# Side-chain replacements in a minibinder against an outer membrane protein

The surface that the binder covered on its target, an outer membrane protein, combined loops and helical segments. The loops presented proline, methionines and exposed backbone, while the helices contributed tryptophan, leucine and tyrosine side chains with aspartates nearby.

Target sequence: MCNDRYILRVSDKSPMFDWRGWWLLAPMQGLTDVEKEAYVYTKEEIEDSLYLTDNIKNGIFECKLKGEEE

Starting minibinder, 93 residues: MSKREEYEALKKEALELVDALIKELGVKDILELAQALVAYGMGSDKAFYIQTLANRLKNNPNEKVNDVVLRNTRKLIEILEEAKAVVEAKMNN

A model of the two together, with the target as the first chain:
């Protein structure tokens, strides 16, 4: 069973300048500048969200693998 | 109602809300709308959501409609209605 976990960061390419380098909290719960507070997304949660997938595809959100899955 | 028919109705409604907000706030485009909504107190993630999904609706005329697309478009409308309320609250001082 794949249990990949991800945290998402607003990239330096985002036109939303003030949040560059911030991390996504749970859906619709805002952003945080503290990496340890970032919400841990599953692959399924990301794939079910056009908001997340579009921004990852376009480089606006950076997806970071959280922890040691292997 | 077919999924295509529902999507087209939701898309029309969402884009009409976006256009009304752009005109009411006097901004130039969806990016400026998102920035203005944050200044009015809307959460930054909701503003990112508006920017992302509204642009998708405008720039993807051949969208393959499925349940994911419908859920995300309905969610966009919910967030746009919240944005409308935020703007109206600020304009009433």
């Amino acid at each position: 069973m794949c249990n990949d976990r991800y945290i998402l960061r607003v990239s330096d390419k985002s036109p939303m300048f003030d949040w560059r380098g911030w991390w996504l909290l749970a859906p619709m719960q805002g952003l945080t500048d503290v990496e340890k507070e970032a919400y841990v997304y599953t692959k399924e949660e990301i794939e079910d969200s056009l908001y997340l997938t579009d921004n990852i595809k376009n480089g606006i959100f950076e997806c970071k693998l959280k922890g040691e899955e292997e | 109602m077919s999924k295509r028919e529902e999507y087209e109705a939701l898309k029309k409604e969402a884009l009409e809300l976006v256009d009304a907000l752009i005109k009411e706030l006097g901004v130039k485009d969806i990016l400026e709308l998102a920035q203005a909504l944050v200044a009015y107190g809307m959460g930054s993630d909701k503003a990112f959501y508006i920017q992302t999904l509204a642009n998708r609706l405008k720039n993807n005329p051949n969208e393959k409609v499925n349940d994911v697309v419908l859920r995300n478009t309905r969610k966009l409308i919910e967030i746009l209605e919240e944005a409308k309320a935020v703007v109206e609250a600020k304009m009433n001082n």

Helix 3 of the binder supplied most of the starting interface, flanked by helix 2 against target Pro15 and Met16 and by helix 4 against target Asp48 and Leu50. All structures and binding changes here were computed, not measured. Each mutant was built on the best design so far, called the template, and compared with it.

## A47I/F48I/T52L

With A47I/F48I/T52L in the binder, predicted binding dropped sharply. On helix 3, Phe48 had nestled among target Val10, Met16, Trp19, Leu31, Tyr51 and Phe61, Thr52 had hydrogen-bonded to target Asn55, and Ala47 had grazed target Met16. The mutant could not be placed reliably. A branched isoleucine may have fitted the hydrophobic pocket poorly, and leucine lacks threonine's hydroxyl, but these effects could not be separated.

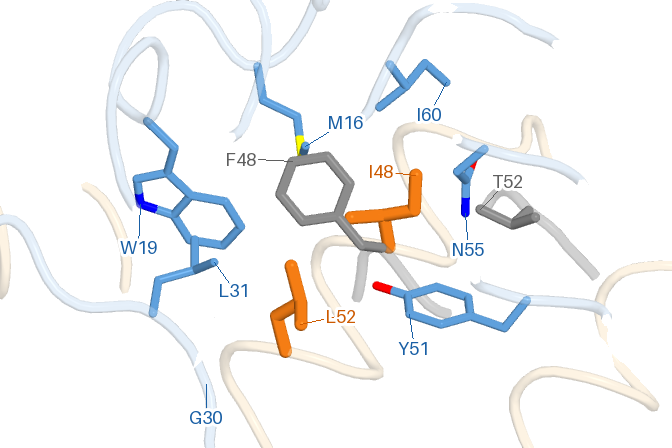
F48I and T52L near target Met16, Trp19, Tyr51 and Asn55, with old side chains gray, new ones orange and target residues blue. The close-ups each come from a single predicted structure, whose polar contacts are dashed; the discussion ignores those that don't recur across predictions.

## R71H

The R71H mutant had lower predicted affinity than the template. Arg71 on helix 4 had formed a salt bridge with target Asp48. No dependable pose emerged, but histidine, shorter and mostly uncharged, was probably a poor substitute in that pairing.

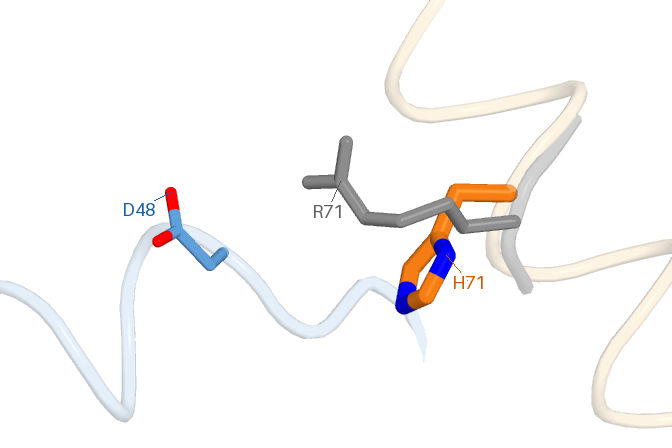
R71H beside target Asp48.

## L31F/F48K/R56D

For L31F/F48K/R56D, modelled binding worsened greatly. The binder's Leu31 had rested on target Pro15, Phe48 had filled the pocket, and Arg56 had paired with target Asp54. The new arrangement was uncertain, though burying a lysine and facing one aspartate with another were both plausible penalties.

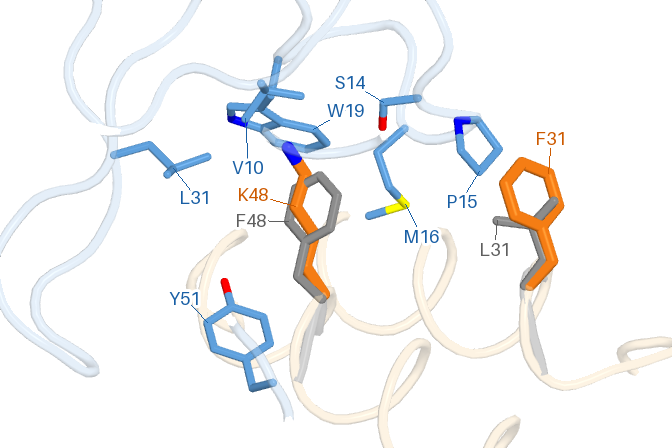
F48K and L31F, overlaid on the template's pose, near target Pro15, Met16, Trp19 and Tyr51.

## S44A

In the computed complex, S44A bound more favorably than the template. Serine and alanine both lay against target Trp19 from helix 3, and the nonpolar methyl group probably suited the indole better than a hydroxyl did. The gain came even though binder Phe48 lost contact with target Phe61. This mutant became the template.

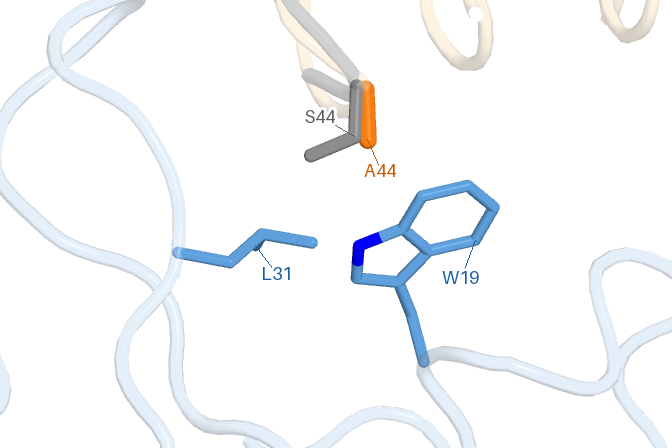
S44A beside target Trp19 and Leu31.

## V38I/A44S/K46V

The model suggested that V38I/A44S/K46V left affinity far lower than before. Ile38 pressed on target Trp19, which valine had only brushed, Ser44 touched target Trp19 and Leu31, and Val46 kept lysine's contact with target Met28. These contacts did not explain the drop, although undoing S44A presumably contributed.

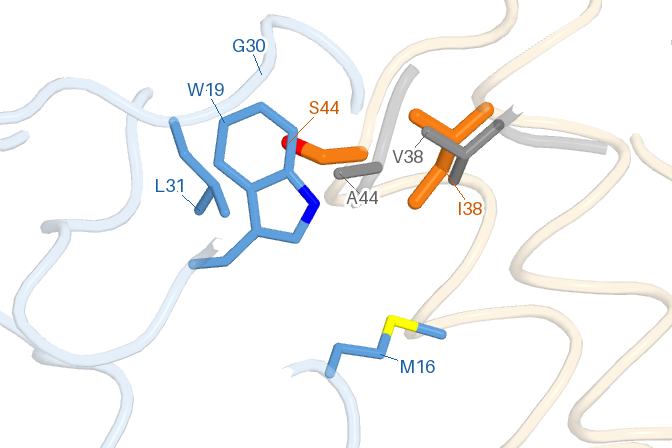
A44S and V38I near target Met16, Trp19 and Leu31.

## D45V/K46L/V69W

When modelled, D45V/K46L/V69W appeared to impair binding severely. Asp45 had hydrogen-bonded to the backbone of target Gln29 and Gly30, Lys46 had lain along target Met28, and Val69 had touched target Leu50. The mutant's position was unresolved. Valine cannot make those side-chain hydrogen bonds, and tryptophan may have crowded helix 4 against the target.

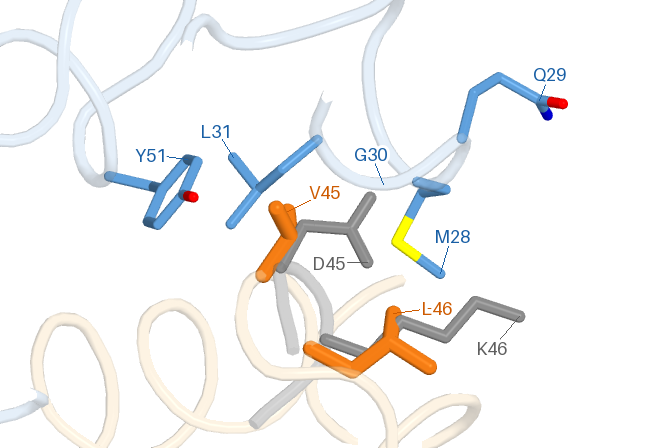
D45V and K46L beside target Met28, Gln29 and Gly30.

## L31R/T52I

Making L31R/T52I sent predicted binding steeply down. Binder Leu31 had covered target Pro15, while Thr52 had contacted target Tyr51 and hydrogen-bonded to target Asn55. Without a trustworthy pose, the cause could have been the charge at a nonpolar contact, the missing hydroxyl, or both.

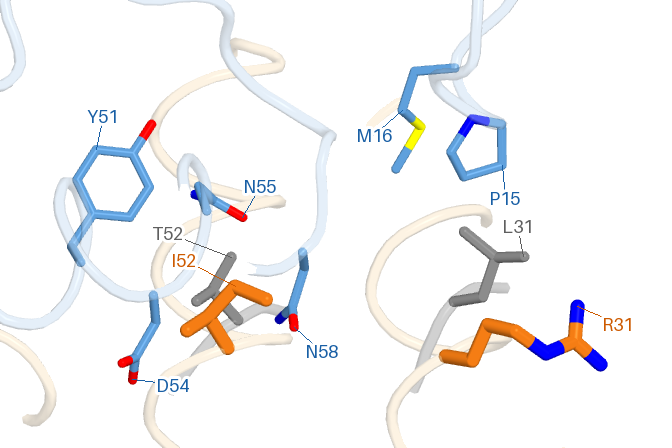
T52I and L31R near target Pro15, Tyr51 and Asn55.

## D45I/F48I/R71K

The D45I/F48I/R71K mutant had much lower computed affinity than the template. It gave up the aspartate that held the target loop and the ring that filled the pocket, and no reliable complex emerged. Arg71 only grazed target Asp48 in this template, so the two isoleucines seemed the likelier causes.

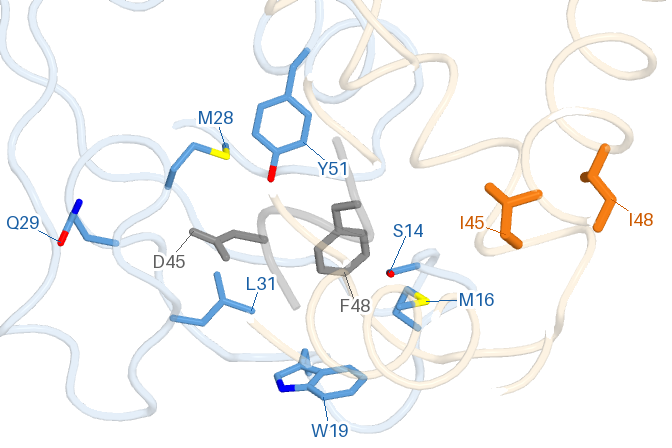
F48I and D45I, overlaid on the template's pose, near target Met16, Trp19, Met28 and Gln29.

## R56Q

With R56Q, predicted binding worsened markedly. Arg56 on helix 3 had leaned on target Leu50 and formed a salt bridge with target Asp54. Glutamine still touched that aspartate and hydrogen-bonded to the leucine's backbone, while binder Phe48 exchanged target Trp19 for Phe61. A neutral hydrogen bond apparently could not make up for the charge pair.

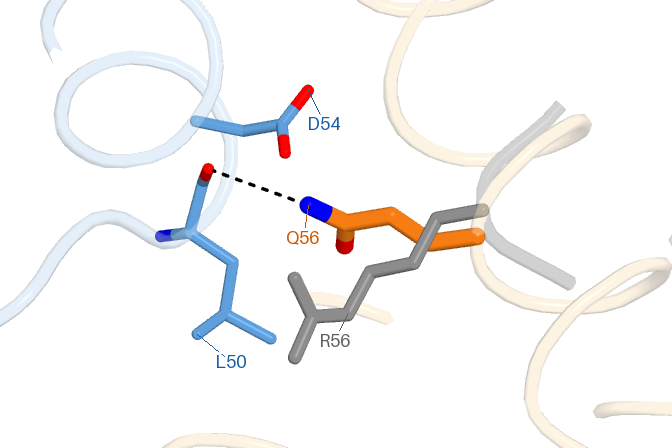
R56Q beside target Leu50 and Asp54.

## Q35K

In the modelled complex, Q35K bound about as favorably as the template. Gln35 on helix 2 had skimmed target Pro15 and Met16, and lysine settled against the methionine. That closer contact seemed to count for little, and the template was kept.

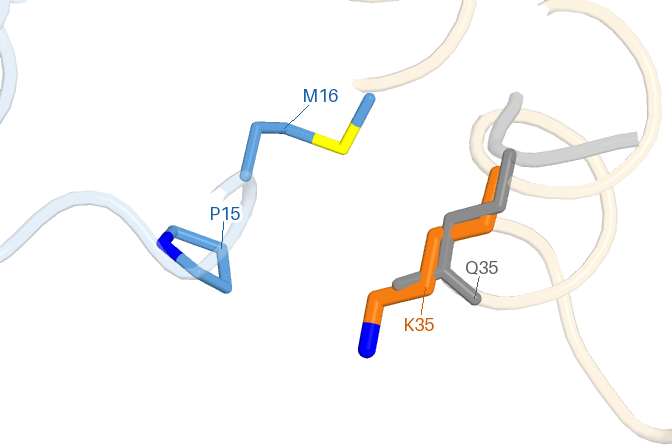
Q35K beside target Pro15 and Met16.

## N72R

The prediction for N72R put affinity far lower than before. Asn72 on helix 4 had sat against target Leu50 and hydrogen-bonded to the backbone of target Asp48 and Leu50. The mutant had no well-defined placement, and arginine was probably too long for so close an approach to the main chain.

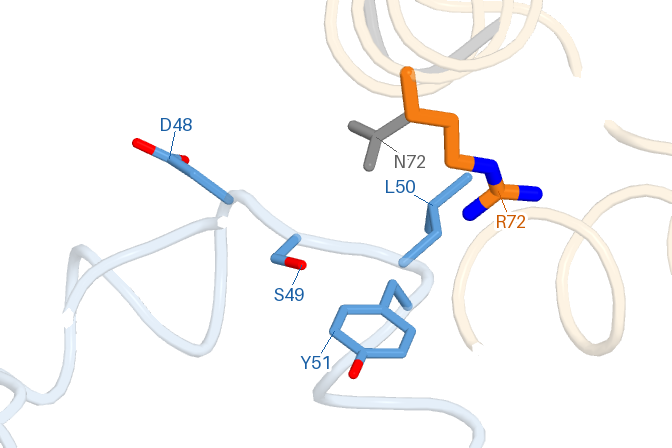
N72R, overlaid on the template's pose, near target Asp48, Ser49 and Leu50.

## R56E

Modelling R56E indicated a large loss of binding. The replacement put a negative charge where arginine had paired with target Asp54. Although the pose was uncertain, this result and R56Q together suggested that the positive charge mattered, with repulsion a possible further cost here.

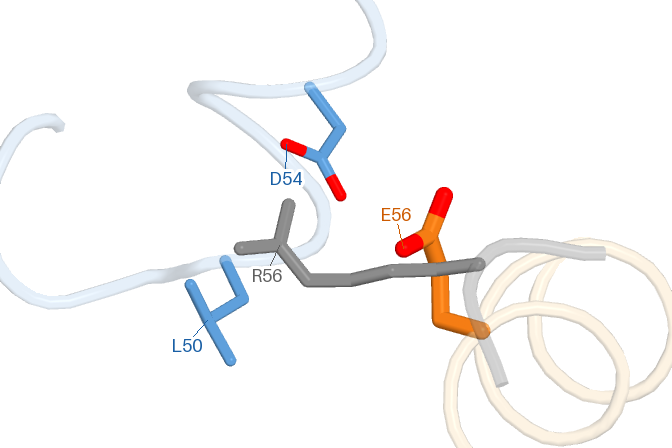
R56E beside target Leu50 and Asp54.

## F48M/N72D

With F48M/N72D in the binder, predicted binding rose sharply. Met48 kept the contacts with target Met16, Trp19 and Tyr51, gave up target Val10 and Leu31, and reached target Phe61. Asp72 retained the hydrogen bond to the target's Leu50 backbone but lost the one to Asp48, which binder Arg71 now engaged through a backbone hydrogen bond and a salt bridge.

Flexible, unbranched methionine may have conformed to the pocket better than phenylalanine or isoleucine, without the charge of lysine. Neither replacement was tested alone, however, and both were carried into the template.

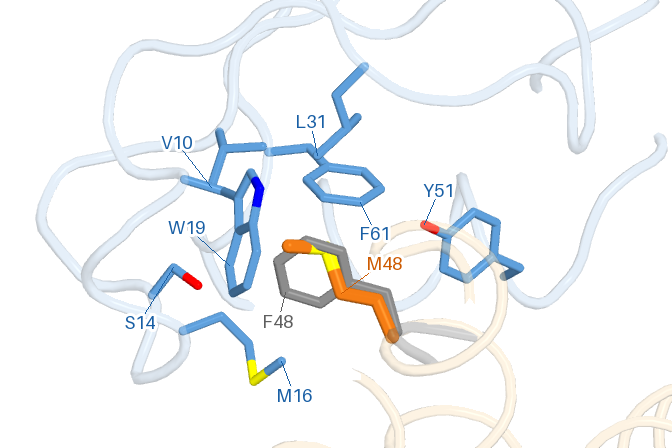
F48M among target Met16, Trp19, Tyr51 and Phe61.

## D72Q

The D72Q mutant had lower predicted affinity than the template. Glutamine kept the contacts with target Leu50, touched target Ser49 and hydrogen-bonded to the backbone of target Tyr51, but binder Arg71 lost its bonds to target Asp48. The longer side chain may have made its own contacts at its neighbor's expense.

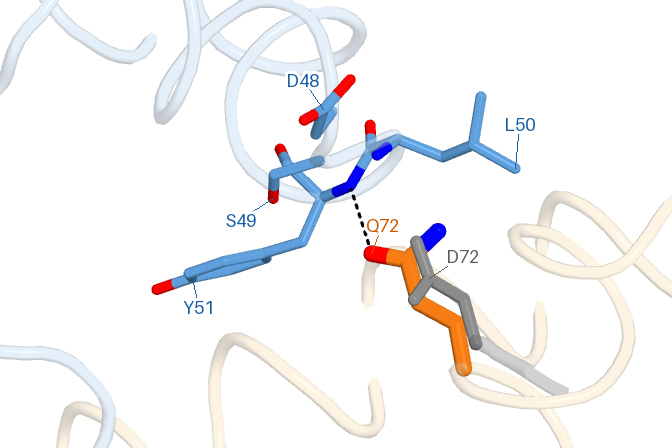
D72Q beside target Asp48, Ser49, Leu50 and Tyr51.

## L31F/A34L/Y49R

For L31F/A34L/Y49R, computed binding deteriorated badly. Binder Leu31 and Ala34 had met target Pro15 and Met16, respectively, and Tyr49 had lain against target Met28 and Tyr51. No convincing pose was found. Added bulk on helix 2 and a charge in place of the aromatic ring were both possible causes.

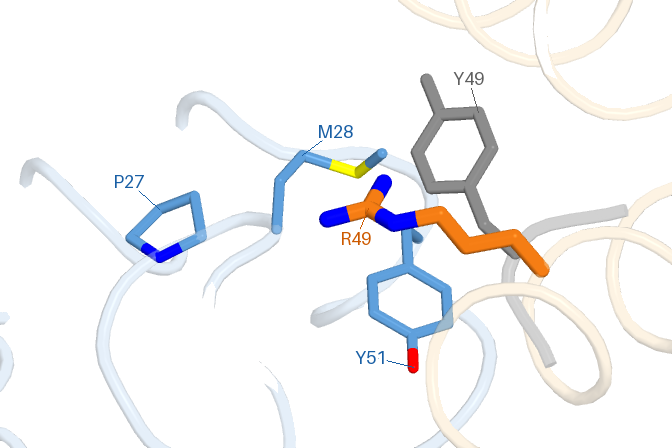
Y49R near target Pro27, Met28 and Tyr51.

## Y49F

In the calculations, Y49F bound about as well as the template. Phenylalanine preserved the contacts with target Met28 and Tyr51, suggesting that the ring did the work and the hydroxyl added little. The template retained tyrosine.

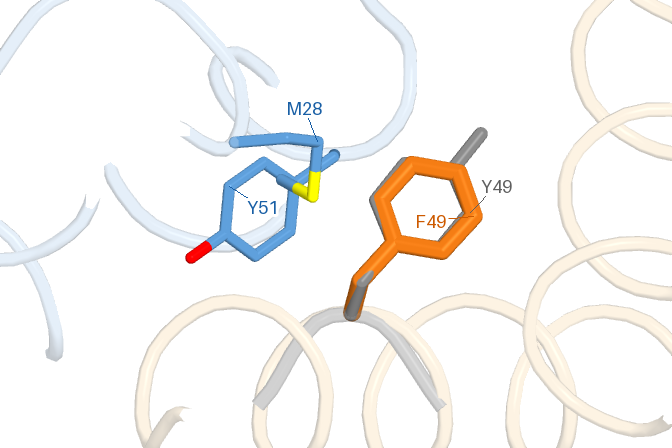
Y49F beside target Met28 and Tyr51.

## I30E/Q35K/D72N

The model suggested that I30E/Q35K/D72N left affinity higher than before. Asn72 regained its hydrogen bond to the backbone of target Asp48 as binder Arg71 lost its own, and Lys35 rested on target Met16. Binder position 30 made no lasting target contact as either isoleucine or glutamate.

Elsewhere, the backbone of binder Asp45 hydrogen-bonded to target Tyr51, Val68 reached target Asp48, and Ile79 reached target Met28, while Met48 left target Trp19 and Val69 left target Leu50. This looked like a small resettling of the whole interface. Q35K had been neutral in an earlier template, and no single replacement could be credited. All three entered the template.

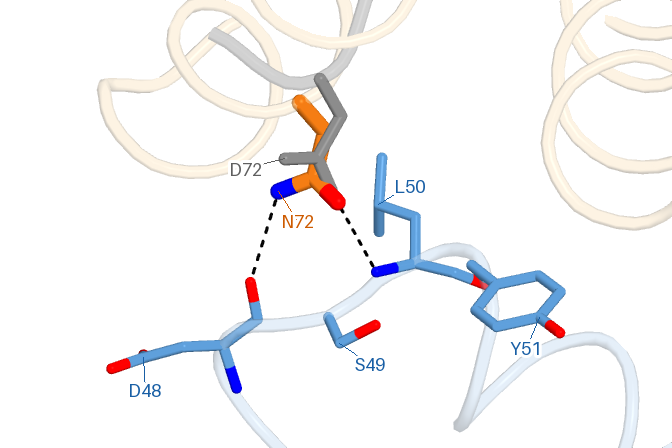
D72N beside target Asp48, Ser49 and Leu50.

## N72L

As modelled, N72L appeared to weaken binding drastically. Leucine is close to asparagine in size, but its side chain cannot hydrogen-bond to the backbone of target Asp48 and Leu50. The mutant could not be positioned with confidence, yet the result argued that this site needed polarity as well as a short reach.

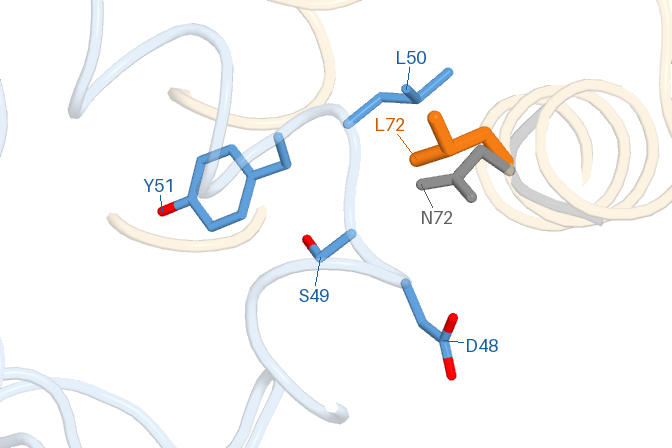
N72L, overlaid on the template's pose, near target Asp48 and Leu50.

## K46M/L53Y/R71D

Making K46M/L53Y/R71D brought predicted binding down. Met46 stayed on target Met28, but Tyr53 touched only target Leu50, whereas leucine had also reached target Tyr51. Asp71 lost arginine's faint contact with target Asp48. Poorer packing or an added acid near that aspartate might have outweighed the new contacts of binder Thr52 with target Asn55 and binder Val69 with target Leu50.

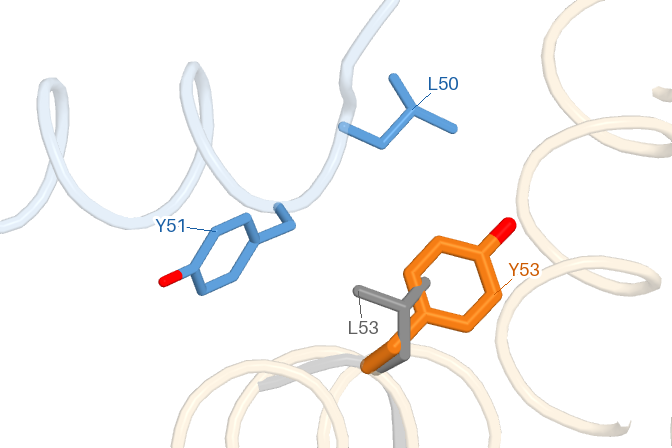
L53Y beside target Leu50 and Tyr51.

## I30E/Q35K/S44A/F48M and the target's preferences

The best design was the template left by I30E/Q35K/D72N. It differed from the start by I30E/Q35K/S44A/F48M and had far better predicted binding, with a confidently modelled interface.

Final sequence: MSKREEYEALKKEALELVDALIKELGVKDELELAKALVAYGMGADKAMYIQTLANRLKNNPNEKVNDVVLRNTRKLIEILEEAKAVVEAKMNN

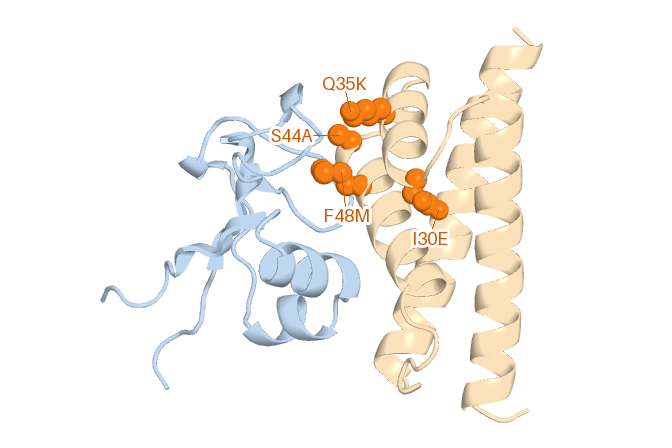
The final complex, with the target pale blue, the binder pale orange and the side chains that differ from the start as orange spheres.

The predictions favored a nonpolar center on binder helix 3: alanine at 44 against target Trp19, an aromatic ring at 49 against target Met28 and Tyr51, and methionine in the pocket at 48, although methionine's contribution was never isolated. Around that center, they favored arginine at 56 opposite target Asp54 and a short hydrogen-bonding side chain at 72, asparagine or aspartate, against the backbone of target Leu50. Arginine was also preferred to histidine at 71.

Binder Leu31, Asp45, Thr52 and Leu53 seemed worth keeping, on the weaker evidence of combined replacements, which also counted against isoleucine or lysine at 48. The clearest things to avoid, in these predictions, were losing the positive charge at 56 and putting a long or nonpolar side chain at 72.